# Minibinder design against a Burkholderia surface-adhesin E family protein

The starting design is a helical minibinder of 83 residues that rests its third, fourth and fifth helices against a surface-adhesin E family protein from an unclassified Burkholderia. All structures and effects on binding described here are computed, not measured.

Target: MKRLFAPVLVSMVLVGTAHSANWQELTRGDHVRLLVDLGSMKFDSAGFVRAWVKWEYDSPQTWTENIRYKTKVVQYNIDCRGGRFDNPAGYIYRSDGTVATSWDLPSPMKSIVPDSVADVVTTGLCAGSR

Starting design: MSEEELRRRLRRFVYGEEPSEELFEEILEFVRKNPEKAEYVVELLREFFKRGNGNIQSFLGKAAFLIVFSRKEFKERFLKALQ

Here is the predicted structure of the unmutated complex.
Amino acid sequence: MKRLFAPVLVSMVLVGTAHSANWQELTRGDHVRLLVDLGSMKFDSAGFVRAWVKWEYDSPQTWTENIRYKTKVVQYNIDCRGGRFDNPAGYIYRSDGTVATSWDLPSPMKSIVPDSVADVVTTGLCAGSR
Amino acid sequence: MSEEELRRRLRRFVYGEEPSEELFEEILEFVRKNPEKAEYVVELLREFFKRGNGNIQSFLGKAAFLIVFSRKEFKERFLKALQ
């Protein structure tokens, strides 16, 4: 039994989470599609929702002047009762799938900008609890 | 399935008397076949959400989310926000 068995490769693709990722496409624009992971989505009794949202671009984008990326995966932590959110974690991936940069740092909850991605995400994720 | 049956099955689910897997798919199918009732179903899910614990709330919240995000108007809002 060797370095040839497939299960090792599958484990790397699943990003090592305690759940199976279940990316559901939310919308598809001309250059980007937006997805959410139903597998890790969590609701709690305090009215908070946690979900990972993914932007998949057809061509590389600029994160900063020195970082090119094709995929952005951002965690939303949403206070549905208070109408605020933060992005406590995120990963920016290069075209080859390697991590260009990431963060894992809670921040103060912030207001939702009307008609932003955050506004649409929170409206949908809070639909059942609002 | 009727609206009355949907309400009855959701009640049974919240009290631990109905399995979740078939019900989830049937809620989505009900809305797919009756798109004009989407708002009614979301409101019904909200009603039961208040009574549930974390697992029940995750079930109901995911169902409501998928119903809302499947609507054309909502997809258009996302497209605008992505610009």
């Amino acid at each position: 039994m060797k370095r040839l068995f497939a299960p090792v490769l599958v484990s790397m693709v699943l990003v090592g989470t305690a759940h199976s990722a279940n990316w559901q496409e939310l919308t598809r624009g001309d250059h980007v599609r937006l997805l959410v992971d139903l597998g890790s989505m969590k609701f709690d009794s305090a009215g908070f929702v946690r979900a990972w949202v993914k932007w998949e671009y057809d061509s590389p984008q600029t994160w900063t002047e020195n970082i090119r990326y094709k995929t952005k995966v951002v965690q939303y932590n949403i206070d549905c009762r208070g109408g605020r959110f933060d992005n406590p974690a995120g990963y920016i991936y290069r075209s080859d799938g390697t991590v260009a940069t990431s963060w894992d740092l809670p921040s103060p909850m912030k207001s939702i900008v009307p008609d932003s991605v955050a506004d649409v995400v929170t409206t949908g994720l809070c639909a059942g609890s609002r | 399935m009727s609206e009355e049956e949907l309400r009855r099955r959701l009640r049974r689910f919240v009290y631990g008397e109905e399995p979740s897997e078939e019900l989830f798919e049937e809620i989505l199918e009900f809305v797919r076949k009756n798109p004009e009732k989407a708002e009614y179903v979301v409101e019904l899910l909200r009603e039961f959400f208040k009574r549930g614990n974390g697992n029940i709330q995750s079930f109901l919240g995911k169902a409501a989310f998928l119903i809302v995000f499947s609507r054309k108007e909502f997809k258009e809002r996302f497209l605008k926000a992505l610009q």

Binder helix 3 meets the end of the target's C-terminal helix, around Ala127 and Gly128. Helix 4 crosses target Leu26 and the stretch from Leu38 to Ser45, while helix 5 covers a largely hydrophobic patch around target Leu34, Val117 and Val120.

Round 1. K62Y replaces a helix 4 lysine that hydrogen-bonds to the backbone of target Leu38 and lies against Met41. As a result of K62Y, predicted affinity decreases sharply. Tyrosine keeps both contacts, although binder Ser58 loses its hydrogen bond to target Phe43. A rigid ring may fit less well than a flexible chain, but the contacts do not explain so large a drop. The starting design remains the working design.

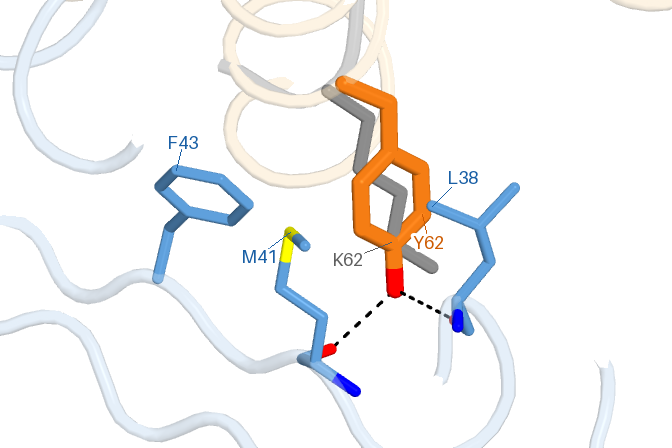
K62Y beside target Leu38, Met41 and Phe43, with the old side chain gray, the new one orange and target residues blue. Dashes in these pictures mark polar contacts in a single prediction; the text goes by what most predictions agree on, which may be fewer bonds.

Round 2. K62W/F78M changes the same lysine and a helix 5 phenylalanine that sits among target Leu26, Thr27, Leu34, Val120 and Val121. Modelled engagement of the target by this variant wanes. Trp62 keeps the lysine's contacts, while Met78 no longer reaches target Val121. Extra bulk at 62 or poorer filling at 78 could be responsible, and neither is kept.

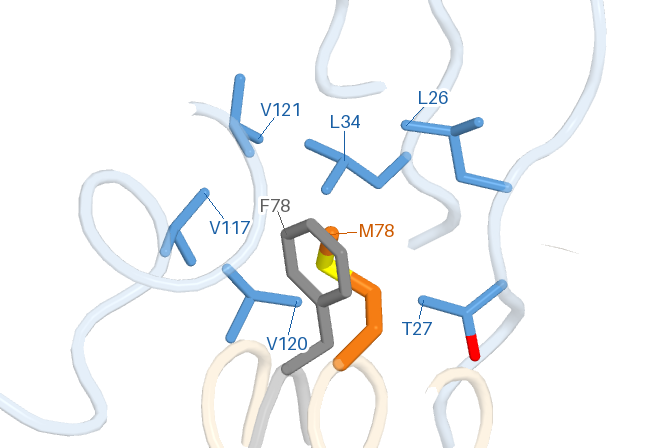
F78M among target Leu26, Thr27, Leu34, Val120 and Val121.

Round 3. L66F/L82Y replaces binder Leu66, which touches target Leu38, and Leu82, which touches target Val32 and Leu34 from the end of helix 5. Predicted binding deteriorates. Phe66 still meets Leu38, and Tyr82 gives up Leu34 for target Trp55 and a hydrogen bond to Tyr57. Binder Phe74 slips off target Thr123 and Gly124, suggesting that the larger rings unsettle helix 5. The pair is dropped.

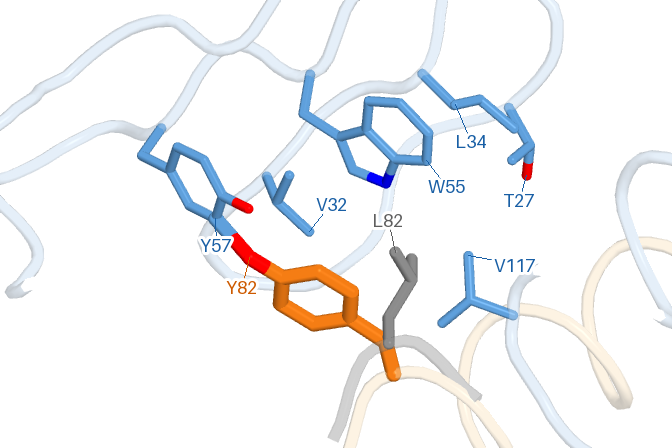
L82Y near target Val32, Leu34, Trp55 and Tyr57.

Round 4. V68M lengthens a helix 4 residue that rests on target Ala127. For this variant, predicted affinity relative to the working design rises. Met68 touches the same alanine, and binder Val42, Lys75 and Leu79 now reach target Ala127, Thr27 and Gly29 respectively. A flexible hydrophobic chain probably lets the helices settle better. The Ser58 hydrogen bond disappears here too, so its loss is a poor explanation for the earlier drops. V68M is carried forward.

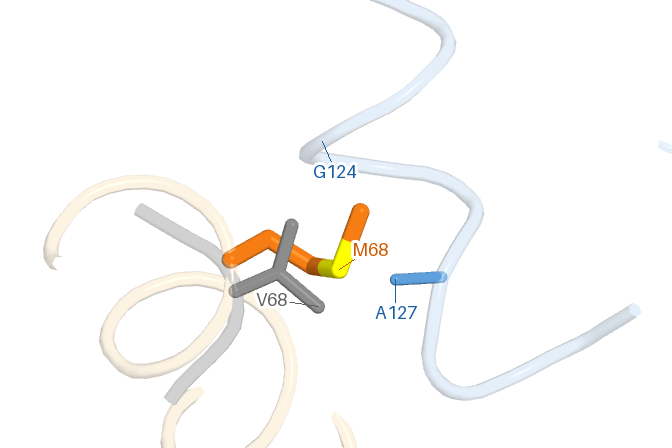
V68M beside target Gly124 and Ala127.

Round 5. Q57L/A64E/F78Y alters binder Gln57, which grazes target residues 43 to 45; Ala64, which rests on target Ala127; and Phe78, now against target Thr27, Leu34 and Val120. It would seem that the mutations leave predicted affinity much lower. Leu57 packs more closely and Glu64 hydrogen-bonds to the backbone of target Gly128, but Tyr78 leaves Thr27 and Leu34. Placing a charge at 64 or a hydroxyl at 78 against nonpolar surface may be costly. The set is discarded.

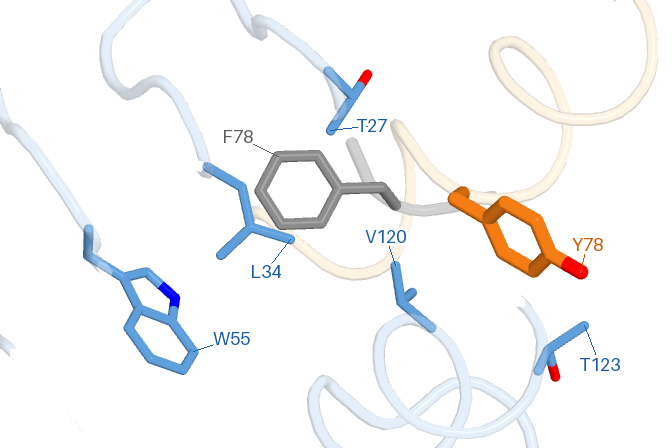
F78Y with target Thr27, Leu34, Val120 and Thr123.

Round 6. R46A/Q57D/A81L changes Gln57 again, along with helix 3 Arg46, which hydrogen-bonds to the backbone of target Ala127, and helix 5 Ala81, which touches target Ser116 and Val117. In silico, affinity declines steeply relative to the working design. Ala46 loses the hydrogen bond, Asp57 makes little contact near the like-charged target Asp44, and Leu81 adds target Val120. Binder Lys75 and Leu79 lose their contacts, so leucine may be levering helix 5 away, though no mutation is isolated. None is kept.

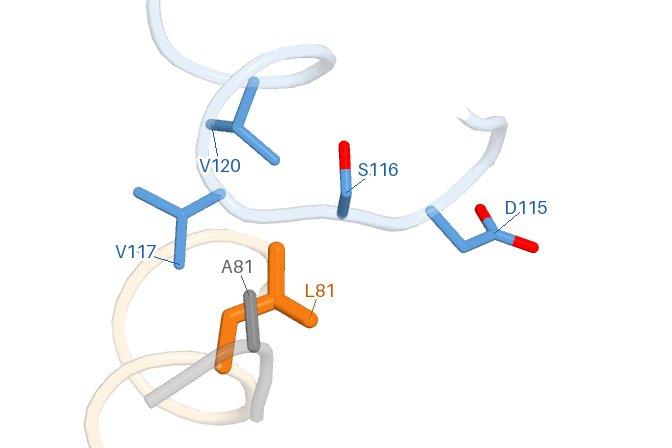
A81L against target Ser116, Val117 and Val120.

Round 7. F49Y/G61W/K62L replaces binder Phe49, which lies on target Phe43, Gly128 and Ser129; Gly61, which just brushes target Phe43; and Lys62, with its hydrogen bond to target Leu38. As a result, predicted affinity decreases drastically. The variant finds no reliable placement on the target, so its contacts cannot be read. Tryptophan in a glycine's space is a plausible source of clashes. The working design stands.

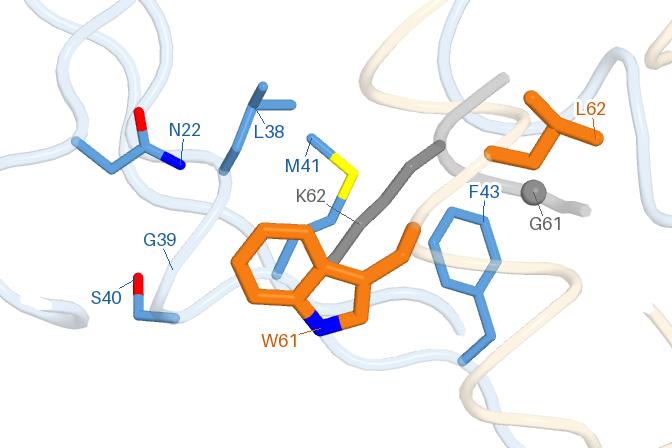
G61W and K62L, laid onto the earlier design's pose, near target Leu38, Met41 and Phe43.

Round 8. Q57L/F65A/F69M combines the lightly engaged Gln57 with two helix 4 phenylalanines. Phe65 touches target Leu26, Val36, Met41, Gly124 and Leu125, and Phe69 touches target Leu26 and Val120. Computed engagement of the target intensifies. Ala65 retains only Leu125, Met69 moves onto Gly124 and Leu125 while keeping Leu26, and Leu57 settles against target Asp44 and Ser45. Despite its broad contacts, Phe65 may have been crowding its neighbour out of this hydrophobic site. All three mutations enter the working design.

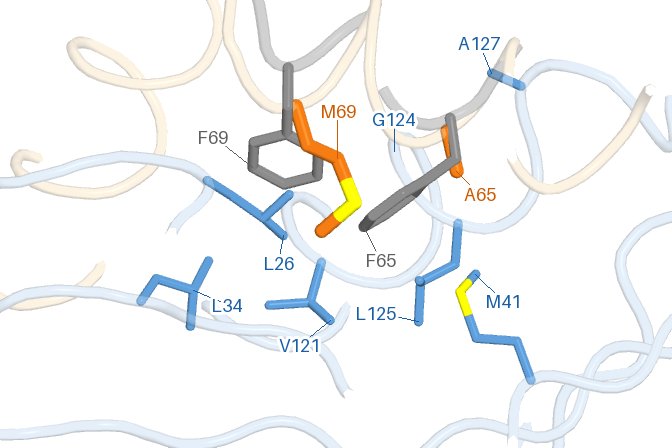
F65A and F69M near target Leu26, Met41, Gly124 and Leu125.

Round 9. A64S adds a hydroxyl to the helix 4 alanine that rests on target Ala127. Predicted binding remains comparable. Serine makes the same contact and no new hydrogen bond, so the site appears to accept either small residue. Ala64 stays.

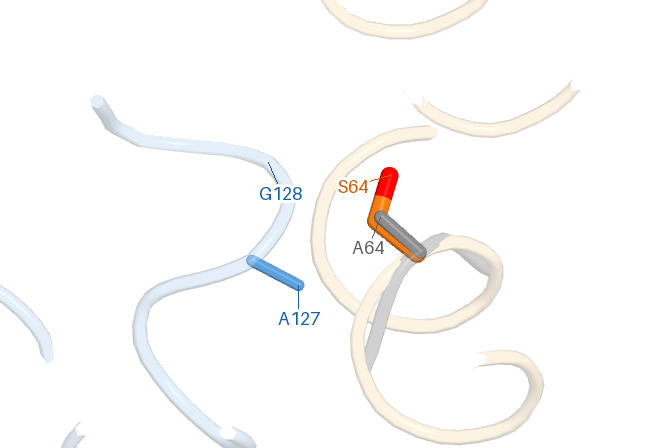
A64S beside target Ala127 and Gly128.

Round 10. S70R/F74Y changes binder Ser70, which skims target Leu26, and Phe74, which now contacts target Thr27, Leu34 and Val120. Predicted affinity for this variant stays level. Arg70 hydrogen-bonds to the backbone of target Glu25, and Tyr74 to those of Val120 and Gly124. Tyr74 also leaves Thr27 and Leu34, and polar contacts of binder Lys75 and Arg77 disappear, so gains and losses may cancel. Neither mutation is adopted.

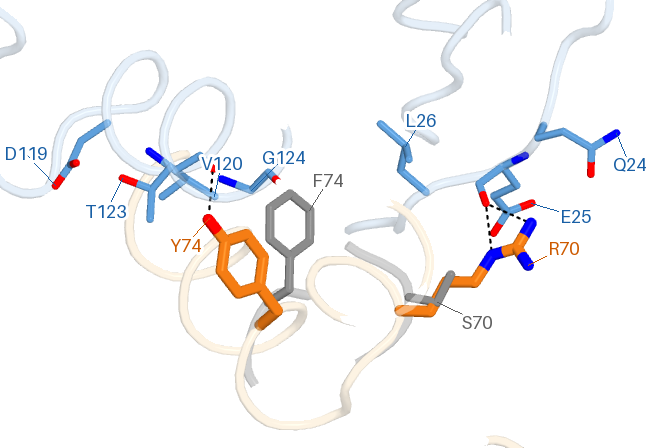
S70R and F74Y near target Glu25, Leu26, Val120 and Gly124.

Round 11. R46M/L79Q replaces binder Arg46, which contacts target Ala127 and Arg130, and helix 5 Leu79, which touches target Gly29. It would seem that the pair leaves predicted affinity where it was. Met46 lies on target Gly128 without the arginine's hydrogen bond, while Gln79 gains one to the backbone of target Asp30. The Arg46 bond therefore looks dispensable, or at least replaceable. The working design is unchanged.

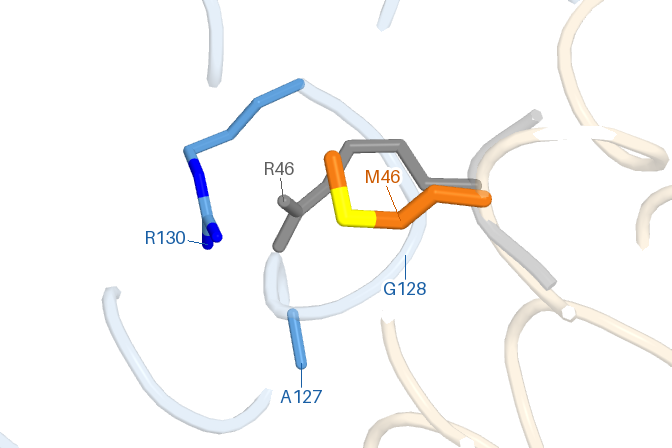
R46M beside target Ala127, Gly128 and Arg130.

Round 12. S58D/M69F alters binder Ser58, now only loosely near target Phe43, and Met69, which sits on target Leu26, Gly124 and Leu125. In silico, affinity improves over the working design. Asp58 forms a salt bridge with target Lys42 and a hydrogen bond to the Phe43 backbone. The restored Phe69 keeps the methionine's contacts and adds target Thr27, Leu34 and Val121, probably using room freed by Ala65. Either could account for the gain, and both are carried forward.

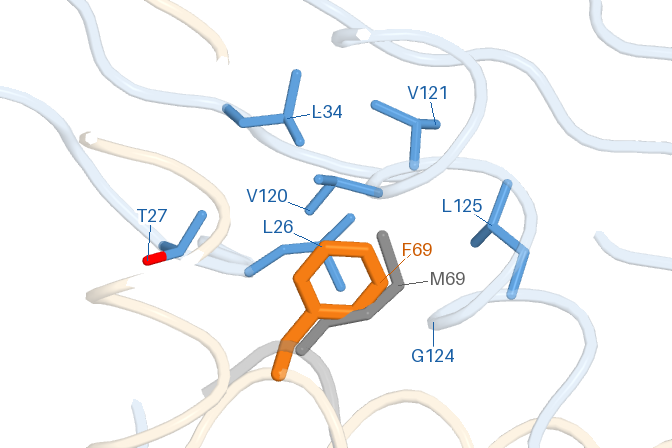
M69F among target Leu26, Thr27, Leu34, Val121, Gly124 and Leu125.

Round 13. K62H returns to the binder lysine that hydrogen-bonds to target Leu38 and touches Met41. As a result of K62H, predicted affinity holds. Histidine bonds to the Met41 backbone instead and also touches target Phe43. This smaller polar ring may fit where tyrosine does not, although the surrounding binder has changed since round 1. Lys62 stays.

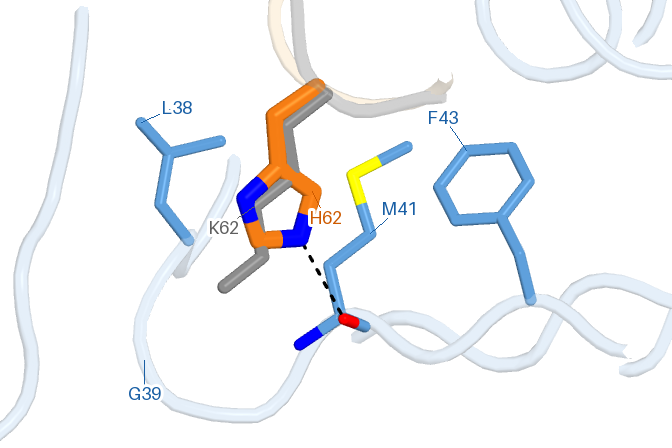
K62H beside target Leu38, Met41 and Phe43.

Round 14. F74Q/R77G removes two helix 5 contacts: the Phe74 ring against target Val120, Thr123 and Gly124, and the Arg77 salt bridge to target Asp119. Modelled engagement persists essentially unchanged. Gln74 hydrogen-bonds to the Val120 backbone, and Gly77 hardly reaches the target. Neither original contact appears essential, perhaps because the new bond compensates. The pair is not adopted.

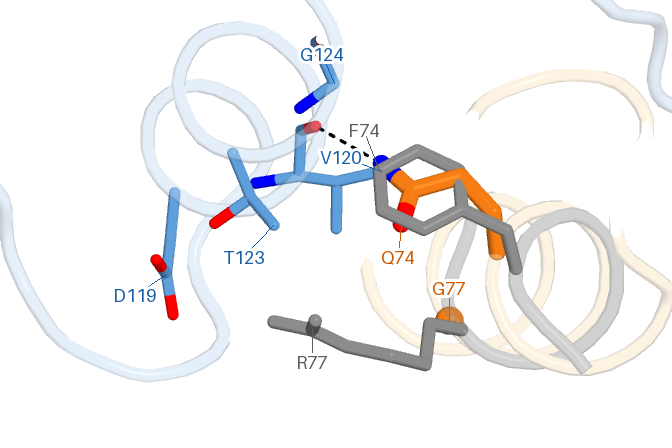
F74Q and R77G near target Asp119, Val120, Thr123 and Gly124.

Round 15. L66M replaces a helix 4 leucine that touches target Gln24 and Leu38. Predicted binding remains comparable. Methionine covers the same residues, as might be expected of a similarly sized hydrophobic chain. Leu66 is retained.

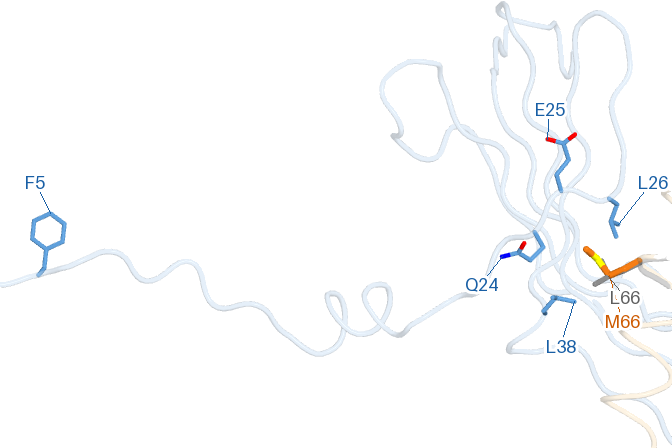
L66M beside target Gln24 and Leu38.

Round 16. L57Q/G61A/A81E changes binder Leu57, which lies along target Phe43, Asp44 and Ser45; Gly61, which brushes target Phe43; and Ala81, which rests on target Val117. For this variant, predicted affinity falls a long way. Gln57 loses most contact, and Ala61 meets Phe43 while binder Phe49 loses it. Glu81 lies against target Asp115, Ser116, Val117 and Val120. Crowding at 61 or an acid beside an aspartate and valines could explain the drop. The set is discarded.

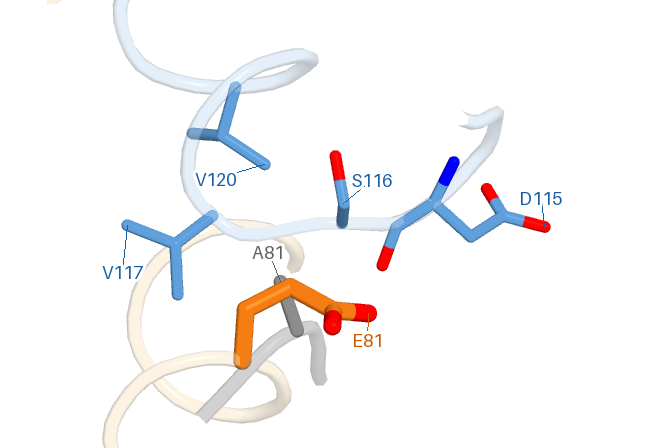
A81E against target Asp115, Ser116, Val117 and Val120.

Round 17. L57Q/D58A/M68V removes the Leu57 packing, the Asp58 bonds to target Lys42 and Phe43, and the methionine resting on target Gly124 and Ala127. It would seem that this leaves predicted affinity about where it was. Gln57 and Ala58 make little contact, and Val68 keeps only Ala127. The variant differs from the start only at 58 and 65, suggesting that Ala65 beside Phe69 carries much of the accumulated gain. It also points to positions 61 and 81 as the trouble in round 16. The working design stands.

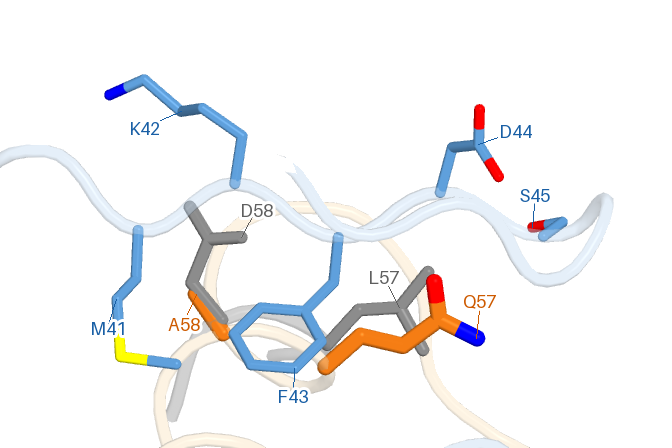
L57Q and D58A near target Lys42, Phe43, Asp44 and Ser45.

Round 18. E29Q/L57E/M68F changes helix 2 Glu29, which has no lasting target contact; Leu57, along target residues 43 to 45; and Met68, on target Gly124 and Ala127. In silico, affinity is on par with the working design. Gln29 remains unengaged, Glu57 trades target Phe43 for a hydrogen bond to the Ser45 backbone, and Phe68 adds target Thr123. Positions 57 and 68 appear to accept varied side chains. None of these is kept.

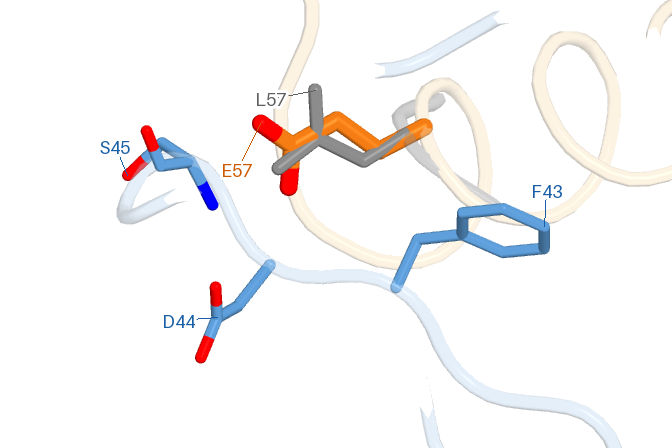
L57E beside target Phe43, Asp44 and Ser45.

The best design is the one from round 12, which differs from the start by Q57L/S58D/F65A/V68M. Its interface is modelled with confidence, and its predicted binding is far better than the starting design's.

Final design: MSEEELRRRLRRFVYGEEPSEELFEEILEFVRKNPEKAEYVVELLREFFKRGNGNILDFLGKAAALIMFSRKEFKERFLKALQ

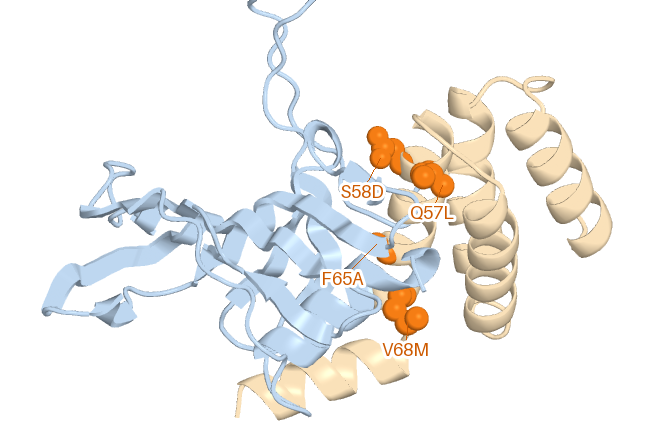
The final complex, with the target pale blue, the binder pale orange and side chains that differ from the start as orange spheres.

The predictions favor a closely fitted hydrophobic core on this target. Binder Phe69 fills the site between target Leu26, Leu34, Val121 and Leu125, apparently helped by a small residue at 65. Binder Phe78 covers target Leu34 and Val120, and Phe49 lies on target Phe43 and Gly128. Position 62 suits lysine or histidine, each able to hydrogen-bond to the target backbone.

Around that core, the predictions allow more freedom. Met68 helps when introduced, but valine and phenylalanine are tolerated later in combinations. Leu57, the salt bridges of Asp58 and Arg77, and the side chains at binder positions 46 and 74 all appear replaceable.

The predictions favor keeping binder Gly61 and Ala81 small, position 64 small and uncharged, and Phe78 intact, and avoiding aromatic rings at 66 and 82 together. Those warnings come from combined mutations, so individual blame is uncertain; only tyrosine at 62 is shown to lower predicted affinity on its own. Throughout, good fit seems to matter more than added bulk or extra hydrogen bonds.